Editing a minibinder against a tRNA adenosine deaminase

The target is tRNA(adenine(34)) deaminase from ecological metagenomes, possibly a single domain of it.

Target sequence: MKSKRLDDCYLYTTFEPCPMCTSAVIWAKMKGIVFGANMNDETEQCPQRIKIRCFNIIKKGTPKLELYSNFMRKECKELLKLCR

Starting binder: GKPVVIIYWDSRFLSLAASSPELLDKAEKYLEEKGKKLEDLEDYVVIFYFDDEGNIVEAEIEKASKKSKKKGLSKLARRLMKKIIKAAKKILKR

The two are predicted to dock like this:
Amino acid sequence: MKSKRLDDCYLYTTFEPCPMCTSAVIWAKMKGIVFGANMNDETEQCPQRIKIRCFNIIKKGTPKLELYSNFMRKECKELLKLCR
Amino acid sequence: GKPVVIIYWDSRFLSLAASSPELLDKAEKYLEEKGKKLEDLEDYVVIFYFDDEGNIVEAEIEKASKKSKKKGLSKLARRLMKKIIKAAKKILKR
Repeated sequence: MKSKRLDDCYLYTTFEPCPMCTSAVIWAKMKGIVFGANMNDETEQCPQRIKIRCFNIIKKGTPKLELYSNFMRKECKELLKLCR
Repeated sequence: GKPVVIIYWDSRFLSLAASSPELLDKAEKYLEEKGKKLEDLEDYVVIFYFDDEGNIVEAEIEKASKKSKKKGLSKLARRLMKKIIKAAKKILKR
């Protein structure tokens, strides 16, 4: 495997990553995830379709990721309200 | 591997992957020199590749969808995206 371009990176995202995205971060061996709005902040227009918190996937994954929630959550929630 | 910066956003959320604020600053500067800002690149996947000295060696700016339905992001959403990027740089400083 020649390139591990993401292994020094953190994923910053305004909405808690879904299970598919969380799994992709684990497979990419990234250092961690920072997210703002969480699954409970979903809106009718921007729902979480698989209601599994990313923490529960991370704790079962290898390697272990750093996880930081509530990053600018007020602002990230406002962004979700603009979702169409 | 070589450092990269990947940025994507649309009307729903912003996602970025970066290892340091310096690389993100360089990516933004590169766009400014081309008359672009990150907040104006809705629905683009933006990837910058760097050498070990922190110089950009390749940039990919690709529209995520060929259906170019420009909805126009509100001024509020653009302002929030700018604030979020600024705060992410602060955290990456560690």

All structures and binding outcomes here are computed predictions, not measurements.

The starting binder is the current lead. Ala18, in its second strand, pairs backbone to backbone with target Tyr10. What does Ala18 to Gln do?

Prediction: Predicted binding is about unchanged, and the lead stays. The variant's placement is too uncertain to show what glutamine touches. Backbone pairing needs no particular side chain, which may explain the tolerance.

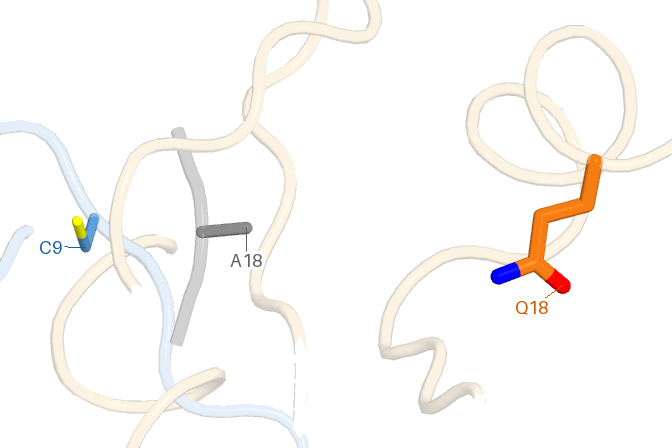
Ala18 to Gln near target Cys9, overlaid on the earlier pose, with the old side chain gray, the new one orange and target residues blue. Here and below, any dashes link polar atoms that lie close in one sampled model; some don't hold up in repeat predictions, and the text doesn't count them.

Ile84, in the binder's second helix, rests against target Thr14, Phe71 and Met72. How does Ile84 to Leu fare?

Prediction: The edit is expected to reduce affinity and is dropped. No reliable pose emerges. Leucine is similarly hydrophobic but branches farther from the backbone, so this patch may be sensitive to shape.

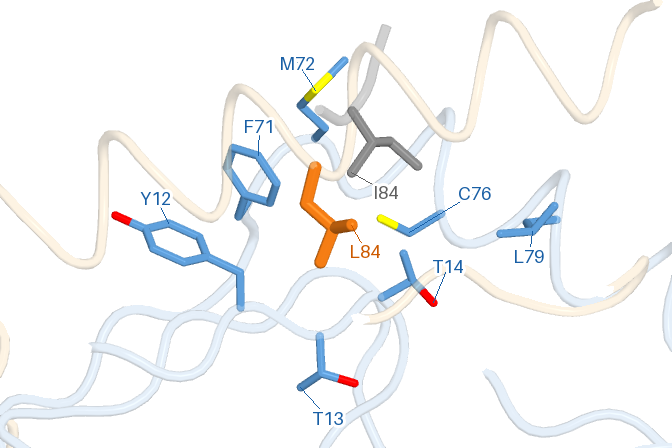
Ile84 to Leu, overlaid on the earlier pose, with target Tyr12, Thr14, Phe71 and Met72.

Ala77, in the same binder helix, only grazes target Leu79 and Leu82. What follows from Ala77 to Arg?

Prediction: Predicted binding is improved, and this variant becomes the current lead. Arg77 packs against both leucines. The likely benefit is reach, since the hydrocarbon stem of arginine can cover nonpolar surface while its charged tip stays in water.

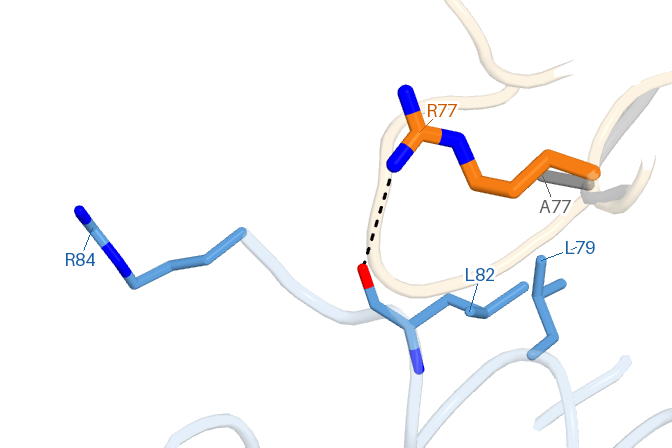
Ala77 to Arg with target Leu79, Leu82 and Arg84.

Farther along that helix, binder Ala88 sits against target Tyr12. What is the effect of Ala88 to Ser?

Prediction: The edit is expected to hurt and is not kept. Ser88 still touches Tyr12 and adds a backbone hydrogen bond to it. Binder Arg94 also gains hydrogen bonds to target Tyr10 and Tyr68 and a salt bridge to target Glu66. These additions do not explain the loss, but serine's weaker helix preference or the cost of burying its hydroxyl might.

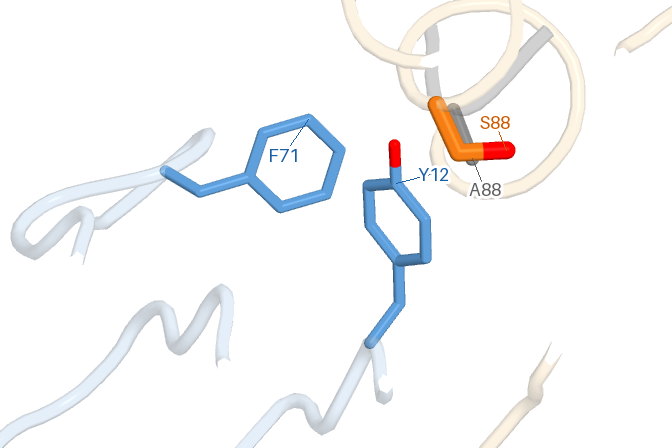
Ala88 to Ser with target Tyr12 and Phe71.

With binder Ala88 still against target Tyr12, how does Ala88 to Tyr compare?

Prediction: Predicted binding is essentially unchanged, so alanine stays. Tyr88 contacts target Tyr12 and Phe71, while binder Ile84 loses its contact with Phe71. There seems to be room for a ring, but it may only trade one contact for another.

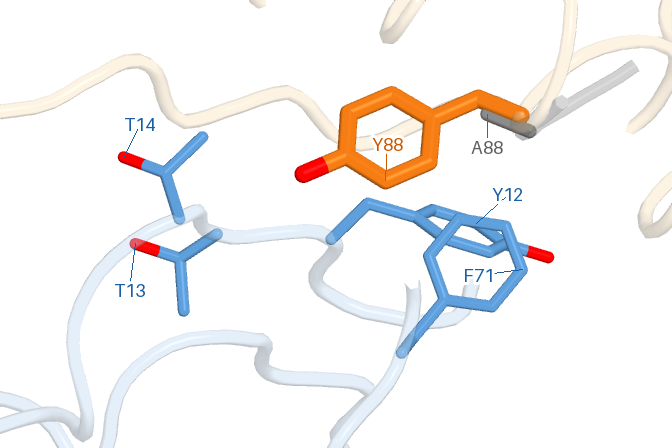
Ala88 to Tyr with target Tyr12, Thr13, Thr14 and Phe71.

Leu14, in the binder's second strand, hydrogen-bonds through its backbone to target Thr14. What happens with Leu14 to Tyr?

Prediction: The variant comes out far behind in the prediction and is discarded. It has no dependable pose. Backbone bonds alone cannot explain a side-chain preference, though a bulkier group may interfere with the strand pairing.

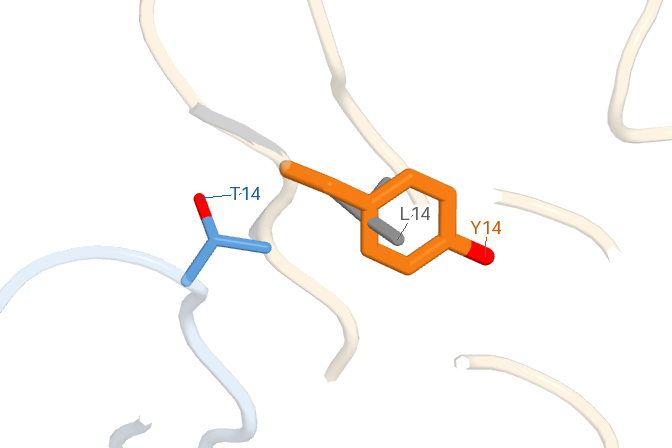
Leu14 to Tyr with target Thr14.

Ile91, near the end of the binder's second helix, lies against target Tyr12 and Phe71. What does Ile91 to Gln bring?

Prediction: The edit is expected to enhance affinity greatly and joins Arg77 in the current lead. Gln91 keeps both ring contacts and hydrogen-bonds to Tyr12, although binder Met81 loses contact with target Leu79 and binder Ile84 with target Phe71. Glutamine probably suits this spot because its stem can pack while its amide supplies a polar partner for the tyrosine.

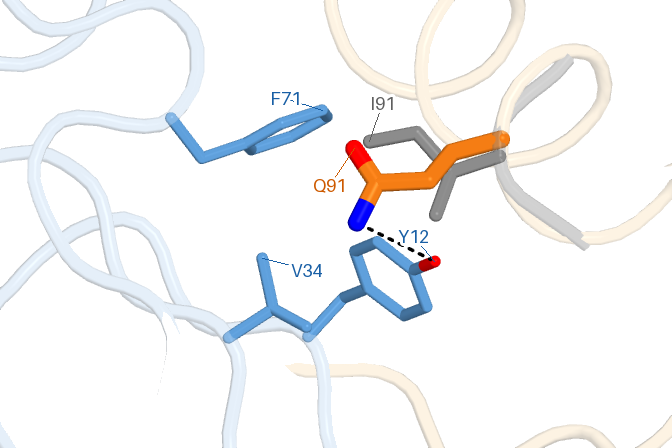
Ile91 to Gln with target Tyr12, Val34 and Phe71.

The next binder residue, Leu92, also leans on target Tyr12. How does Leu92 to Met turn out?

Prediction: Predicted binding is sharply reduced, and leucine is retained. The variant cannot be placed with confidence. One possibility is that flexible, unbranched methionine holds the helix end against the target less firmly.

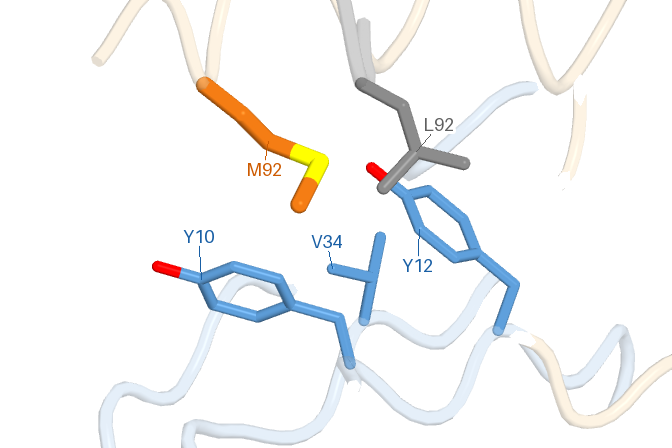
Leu92 to Met, overlaid on the earlier pose, with target Tyr10, Tyr12 and Val34.

Lys70 lies in a binder loop and has no consistent contact with the target. What comes of Lys70 to Leu?

Prediction: The edit is expected to hurt badly and is dropped. Leu70 makes no consistent contact either, but the pose shifts. Binder Leu76 and Arg77 lose target Leu82, and binder Leu80 loses target Glu78. The effect appears indirect, perhaps through the way this loop positions the following helix.

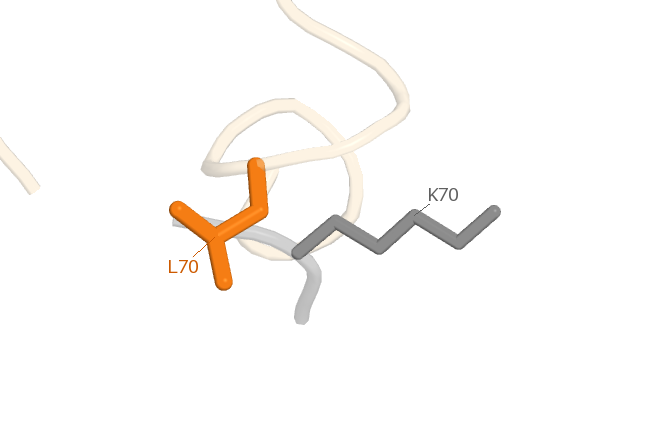
Lys70 to Leu, with the earlier binder overlaid on the variant's pose and no target residue near enough to draw.

Binder Tyr49, in the third strand, touches target Lys4. In the second helix, binder Leu80 contacts target Glu75, Glu78 and Leu79, and binder Ile84 contacts target Thr14 and Glu75. What do Tyr49 to Gln, Leu80 to Arg and Ile84 to Met do together?

Prediction: The combination falls far behind in the prediction, and none of it is kept. Gln49 still touches Lys4, Arg80 forms a salt bridge with Glu78 while keeping the other contacts, and Met84 reaches target Thr14, Phe71, Met72 and Cys76. Binder Leu14 gains a backbone hydrogen bond to target Thr13, while binder Lys83 loses target Glu75. The contacts do not account for so large a drop, and no single edit can be blamed.

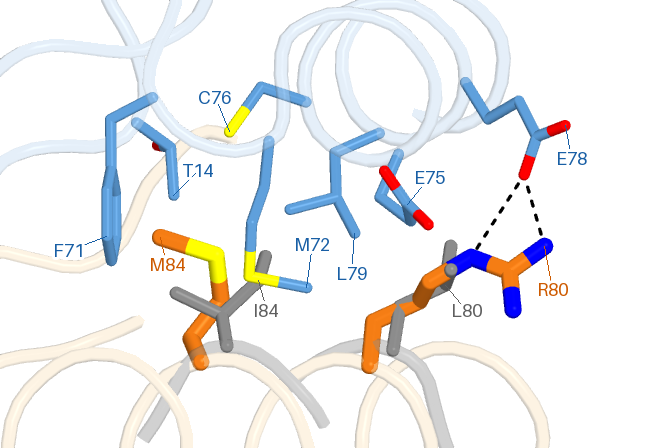
Ile84 to Met and Leu80 to Arg with target Thr14, Phe71, Met72, Glu75, Cys76, Glu78 and Leu79.

Ala87, in the binder's second helix, rests on target Phe71 and Met72. What is the result of Ala87 to Phe?

Prediction: Predicted binding is roughly unchanged, and the lead stands. Phe87 contacts target Tyr12, Val34 and Phe71. Binder Leu14 gains contacts with target Thr13 and Thr14, and binder Leu76 with target Glu78, but the binder's holds on target Leu6 and Leu82 are lost. Gains and losses plausibly cancel.

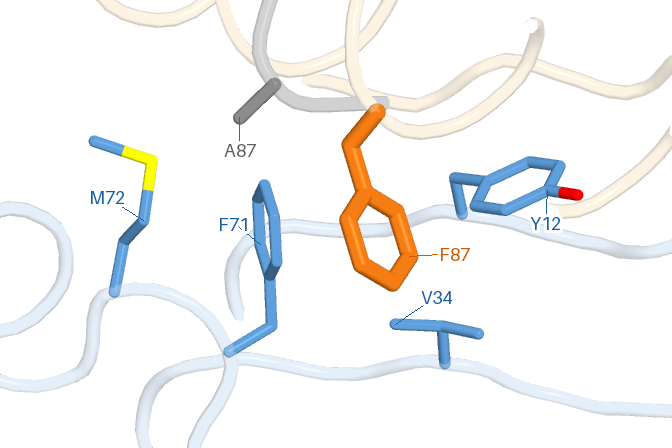
Ala87 to Phe with target Tyr12, Val34, Phe71 and Met72.

Binder loop residue Ser11 brushes target Leu79, Leu82, Cys83 and Arg84. Binder Leu16, in the second strand, pairs with the backbone of target Tyr12 and packs against that residue, as does the side chain of binder Ala88. How do Ser11 to Arg, Leu16 to Phe and Ala88 to Ile fare together?

Prediction: They are expected to reduce affinity severely and are all discarded. The model finds no convincing pose. Enlarging both neighbors of Tyr12 may crowd it, but the edits' effects cannot be separated.

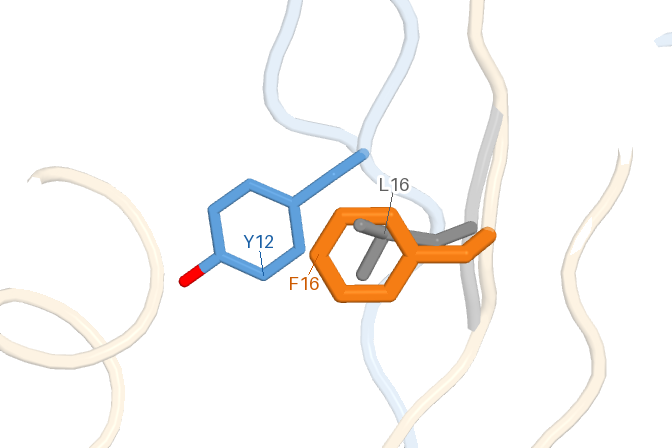
Leu16 to Phe with target Tyr12.

Binder Leu14 still makes its backbone bonds to target Thr14. What does Leu14 to Arg do?

Prediction: Predicted binding is greatly reduced, so leucine stays. The binder adopts a different pose, with Arg14 against target Phe15 and the Thr14 pairing gone. Together with the tyrosine result, this suggests that larger side chains with polar ends fit poorly here.

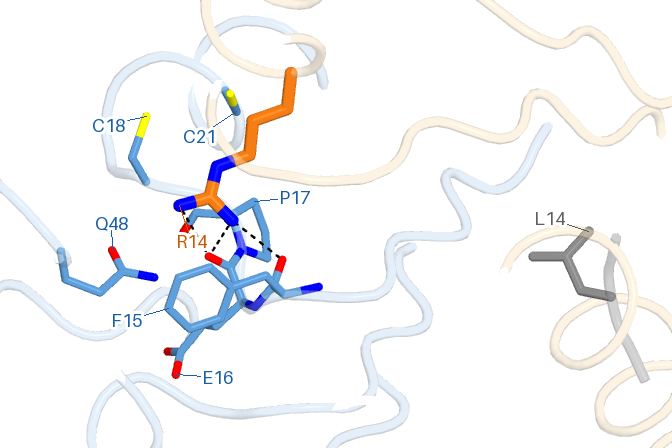
Leu14 to Arg, with the earlier binder overlaid on the variant's pose, near target Phe15, Glu16, Pro17 and Cys18.

Trp9, in the binder's first strand, has no lasting target contact. In the following loop, binder Ser11 skims target Leu79, Leu82, Cys83 and Arg84, and binder Phe13 skims target Thr13, Thr14 and Phe15. What follows from Trp9 to Ile, Ser11 to Gln and Phe13 to His?

Prediction: This variant comes out far behind in the prediction and is set aside. In its altered pose, Ile9 only grazes target Thr13, Gln11 grazes target Phe15, and His13 has no stable contact. The original residues may shape the turn into the pairing strand, though which matters most is unknown.

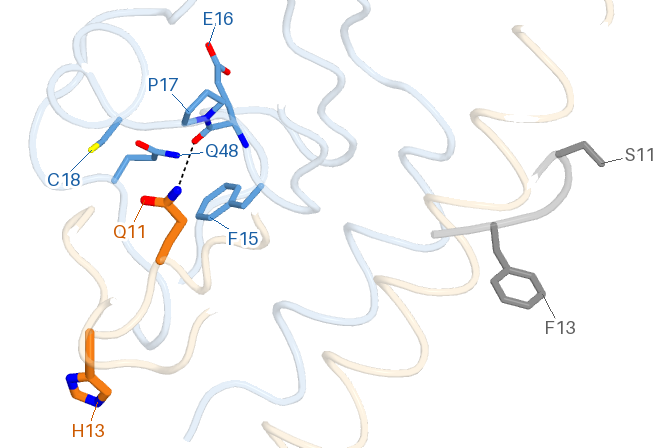
Ser11 to Gln and Phe13 to His, with the earlier binder overlaid on the variant's pose, near target Phe15, Glu16, Pro17 and Cys18.

Binder Ala88 packs against target Tyr12 in a lead that now carries Gln91. What does Ala88 to Ser do in this setting?

Prediction: It is expected to hurt severely and is again dropped. This time no trustworthy pose emerges. Serine's predicted cost in both settings, with tyrosine tolerated earlier, suggests that nonpolar contact matters more here than small size.

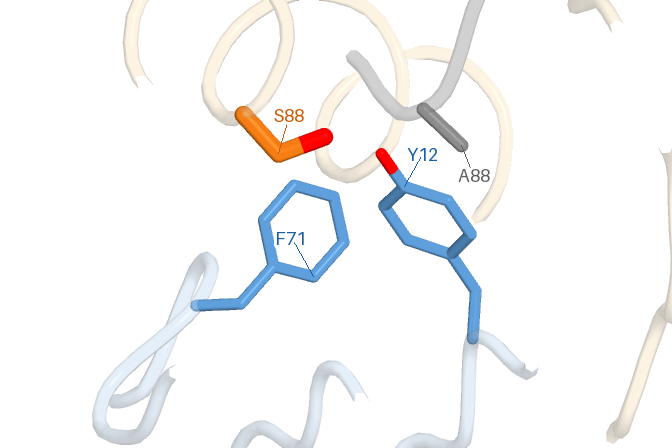
Ala88 to Ser, overlaid on the earlier pose, with target Tyr12 and Phe71.

Binder Leu16 meets target Tyr12 through both backbone pairing and packing. How does Leu16 to Gln compare?

Prediction: Predicted binding is reduced by a wide margin, and the lead is kept. The binder docks differently, leaving Gln16 without a steady partner. Glutamine could make the same backbone bonds, so leucine's hydrophobic fit probably helps hold the strand in place.

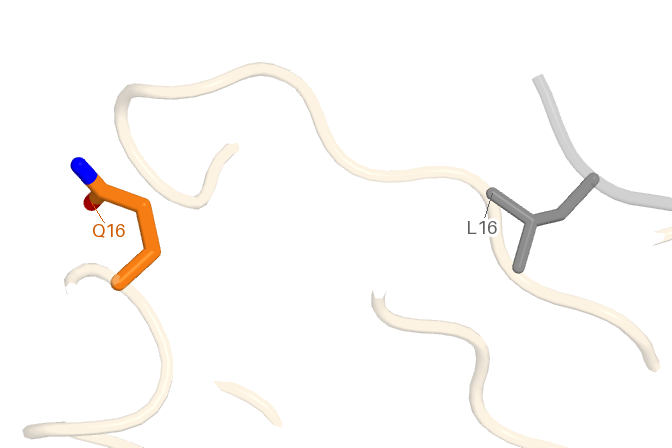
Leu16 to Gln, with the earlier binder overlaid on the variant's pose and no target residue near enough to draw.

Leu76, early in the binder's second helix, touches target Leu82. What is the effect of Leu76 to Ile?

Prediction: Predicted binding is nearly unchanged, and the edit is not adopted. Ile76 keeps the Leu82 contact, and binder Glu42 gains a salt bridge with target Arg84. Either hydrophobic shape seems to serve here.

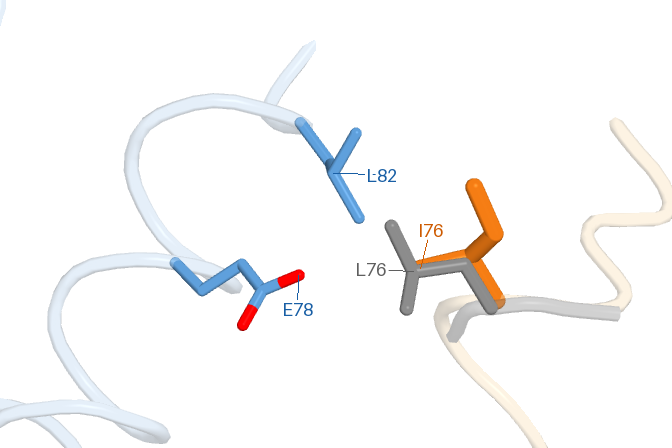
Leu76 to Ile with target Glu78 and Leu82.

Binder Lys2, in the opening loop, lightly touches target Arg5. Binder Ala18 pairs with the backbone of target Tyr10, and binder Lys83, in the second helix, packs and forms a salt bridge with target Glu75. What do Lys2 to Tyr, Ala18 to Val and Lys83 to Gly do together?

Prediction: The variant comes out ahead in the prediction, and all three edits enter the current lead. Binder Tyr2 packs against target Lys2 and pairs with the backbone of target Ser3 and Arg5. Val18 keeps its pairing and adds contact with target Tyr12, while Gly83 gives up the salt bridge and just brushes target Phe71 and Met72. Binder Pro3 gains target Arg5, and binder Ile6 and Ile47 gain target Lys4, though binder Ile6 loses target Leu6 and binder Leu76 and Arg77 lose target Leu82. New backbone pairing and a strand-favoring valine are plausible contributors, but no edit is isolated.

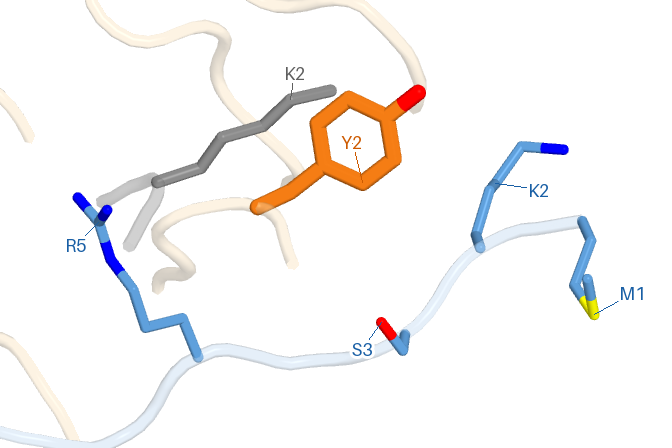
Binder Lys2 to Tyr with target Met1, Lys2, Ser3 and Arg5.

In the binder's first strand, Val4 contacts target Lys4 and Leu6, and Ile6 contacts target Lys4. Binder Leu76 now rests on target Glu75, Glu78 and Leu79. What comes of Val4 to Leu, Ile6 to Val and Leu76 to Asn?

Prediction: The set is expected to reduce affinity strongly and is discarded. Leu4 contacts target Arg5 and Leu6, Val6 only grazes target Leu6, and Asn76 has no steady contact. Binder Pro3 and Ile47 lose their contacts, and the salt bridge from binder Asp52 to target Arg5 disappears. Both regions appear to loosen, so the cause cannot be assigned to one edit.

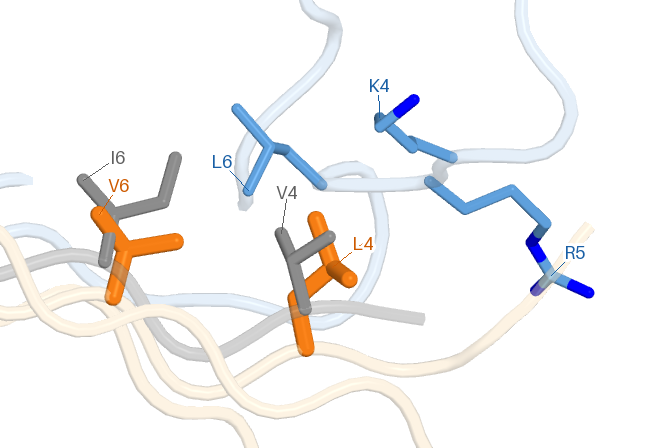
Val4 to Leu and Ile6 to Val with target Lys4, Arg5 and Leu6.

The best design carries Lys2 to Tyr, Ala18 to Val, Ala77 to Arg, Lys83 to Gly and Ile91 to Gln. Its predicted binding is greatly improved over the start, and its interface is modelled with confidence.

Final binder: GYPVVIIYWDSRFLSLAVSSPELLDKAEKYLEEKGKKLEDLEDYVVIFYFDDEGNIVEAEIEKASKKSKKKGLSKLRRRLMKGIIKAAKKQLKR

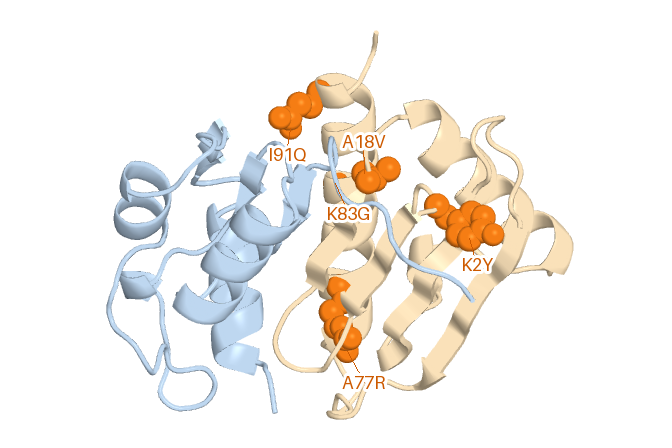
The final complex, with the target pale blue, the binder pale orange and side chains that differ from the start as orange spheres.

The predictions favor a binder strand that pairs with target Tyr10, Tyr12 and Thr14, with leucine at binder positions 14 and 16. Target Tyr12 is the hub. Binder Leu16, Val18, Ile84 and Ala88 give it nonpolar contact, and Gln91 adds a hydrogen bond. Binder Ile84 and Ala87 cover target Phe71, while Leu92 rests on target Tyr10.

Earlier in the helix, the predictions favor hydrophobic side chains at binder positions 76 and 80 and a long one, arginine, at 77, all near target Leu79. The target's amino terminus is held by backbone pairing with binder Tyr2, packing from binder Val4, Ile6 and Ile47, and salt bridges from binder Asp52 and Glu58 to target Arg5 and Lys2, although these were not tested singly.

The predictions argue against tyrosine or arginine at binder position 14, glutamine at 16, serine at 88, leucine at 70 and even the conservative swaps to leucine at 84 and methionine at 92. Aromatic rings at 87 or 88 bring no predicted gain, and extra polar contacts do not by themselves ensure one.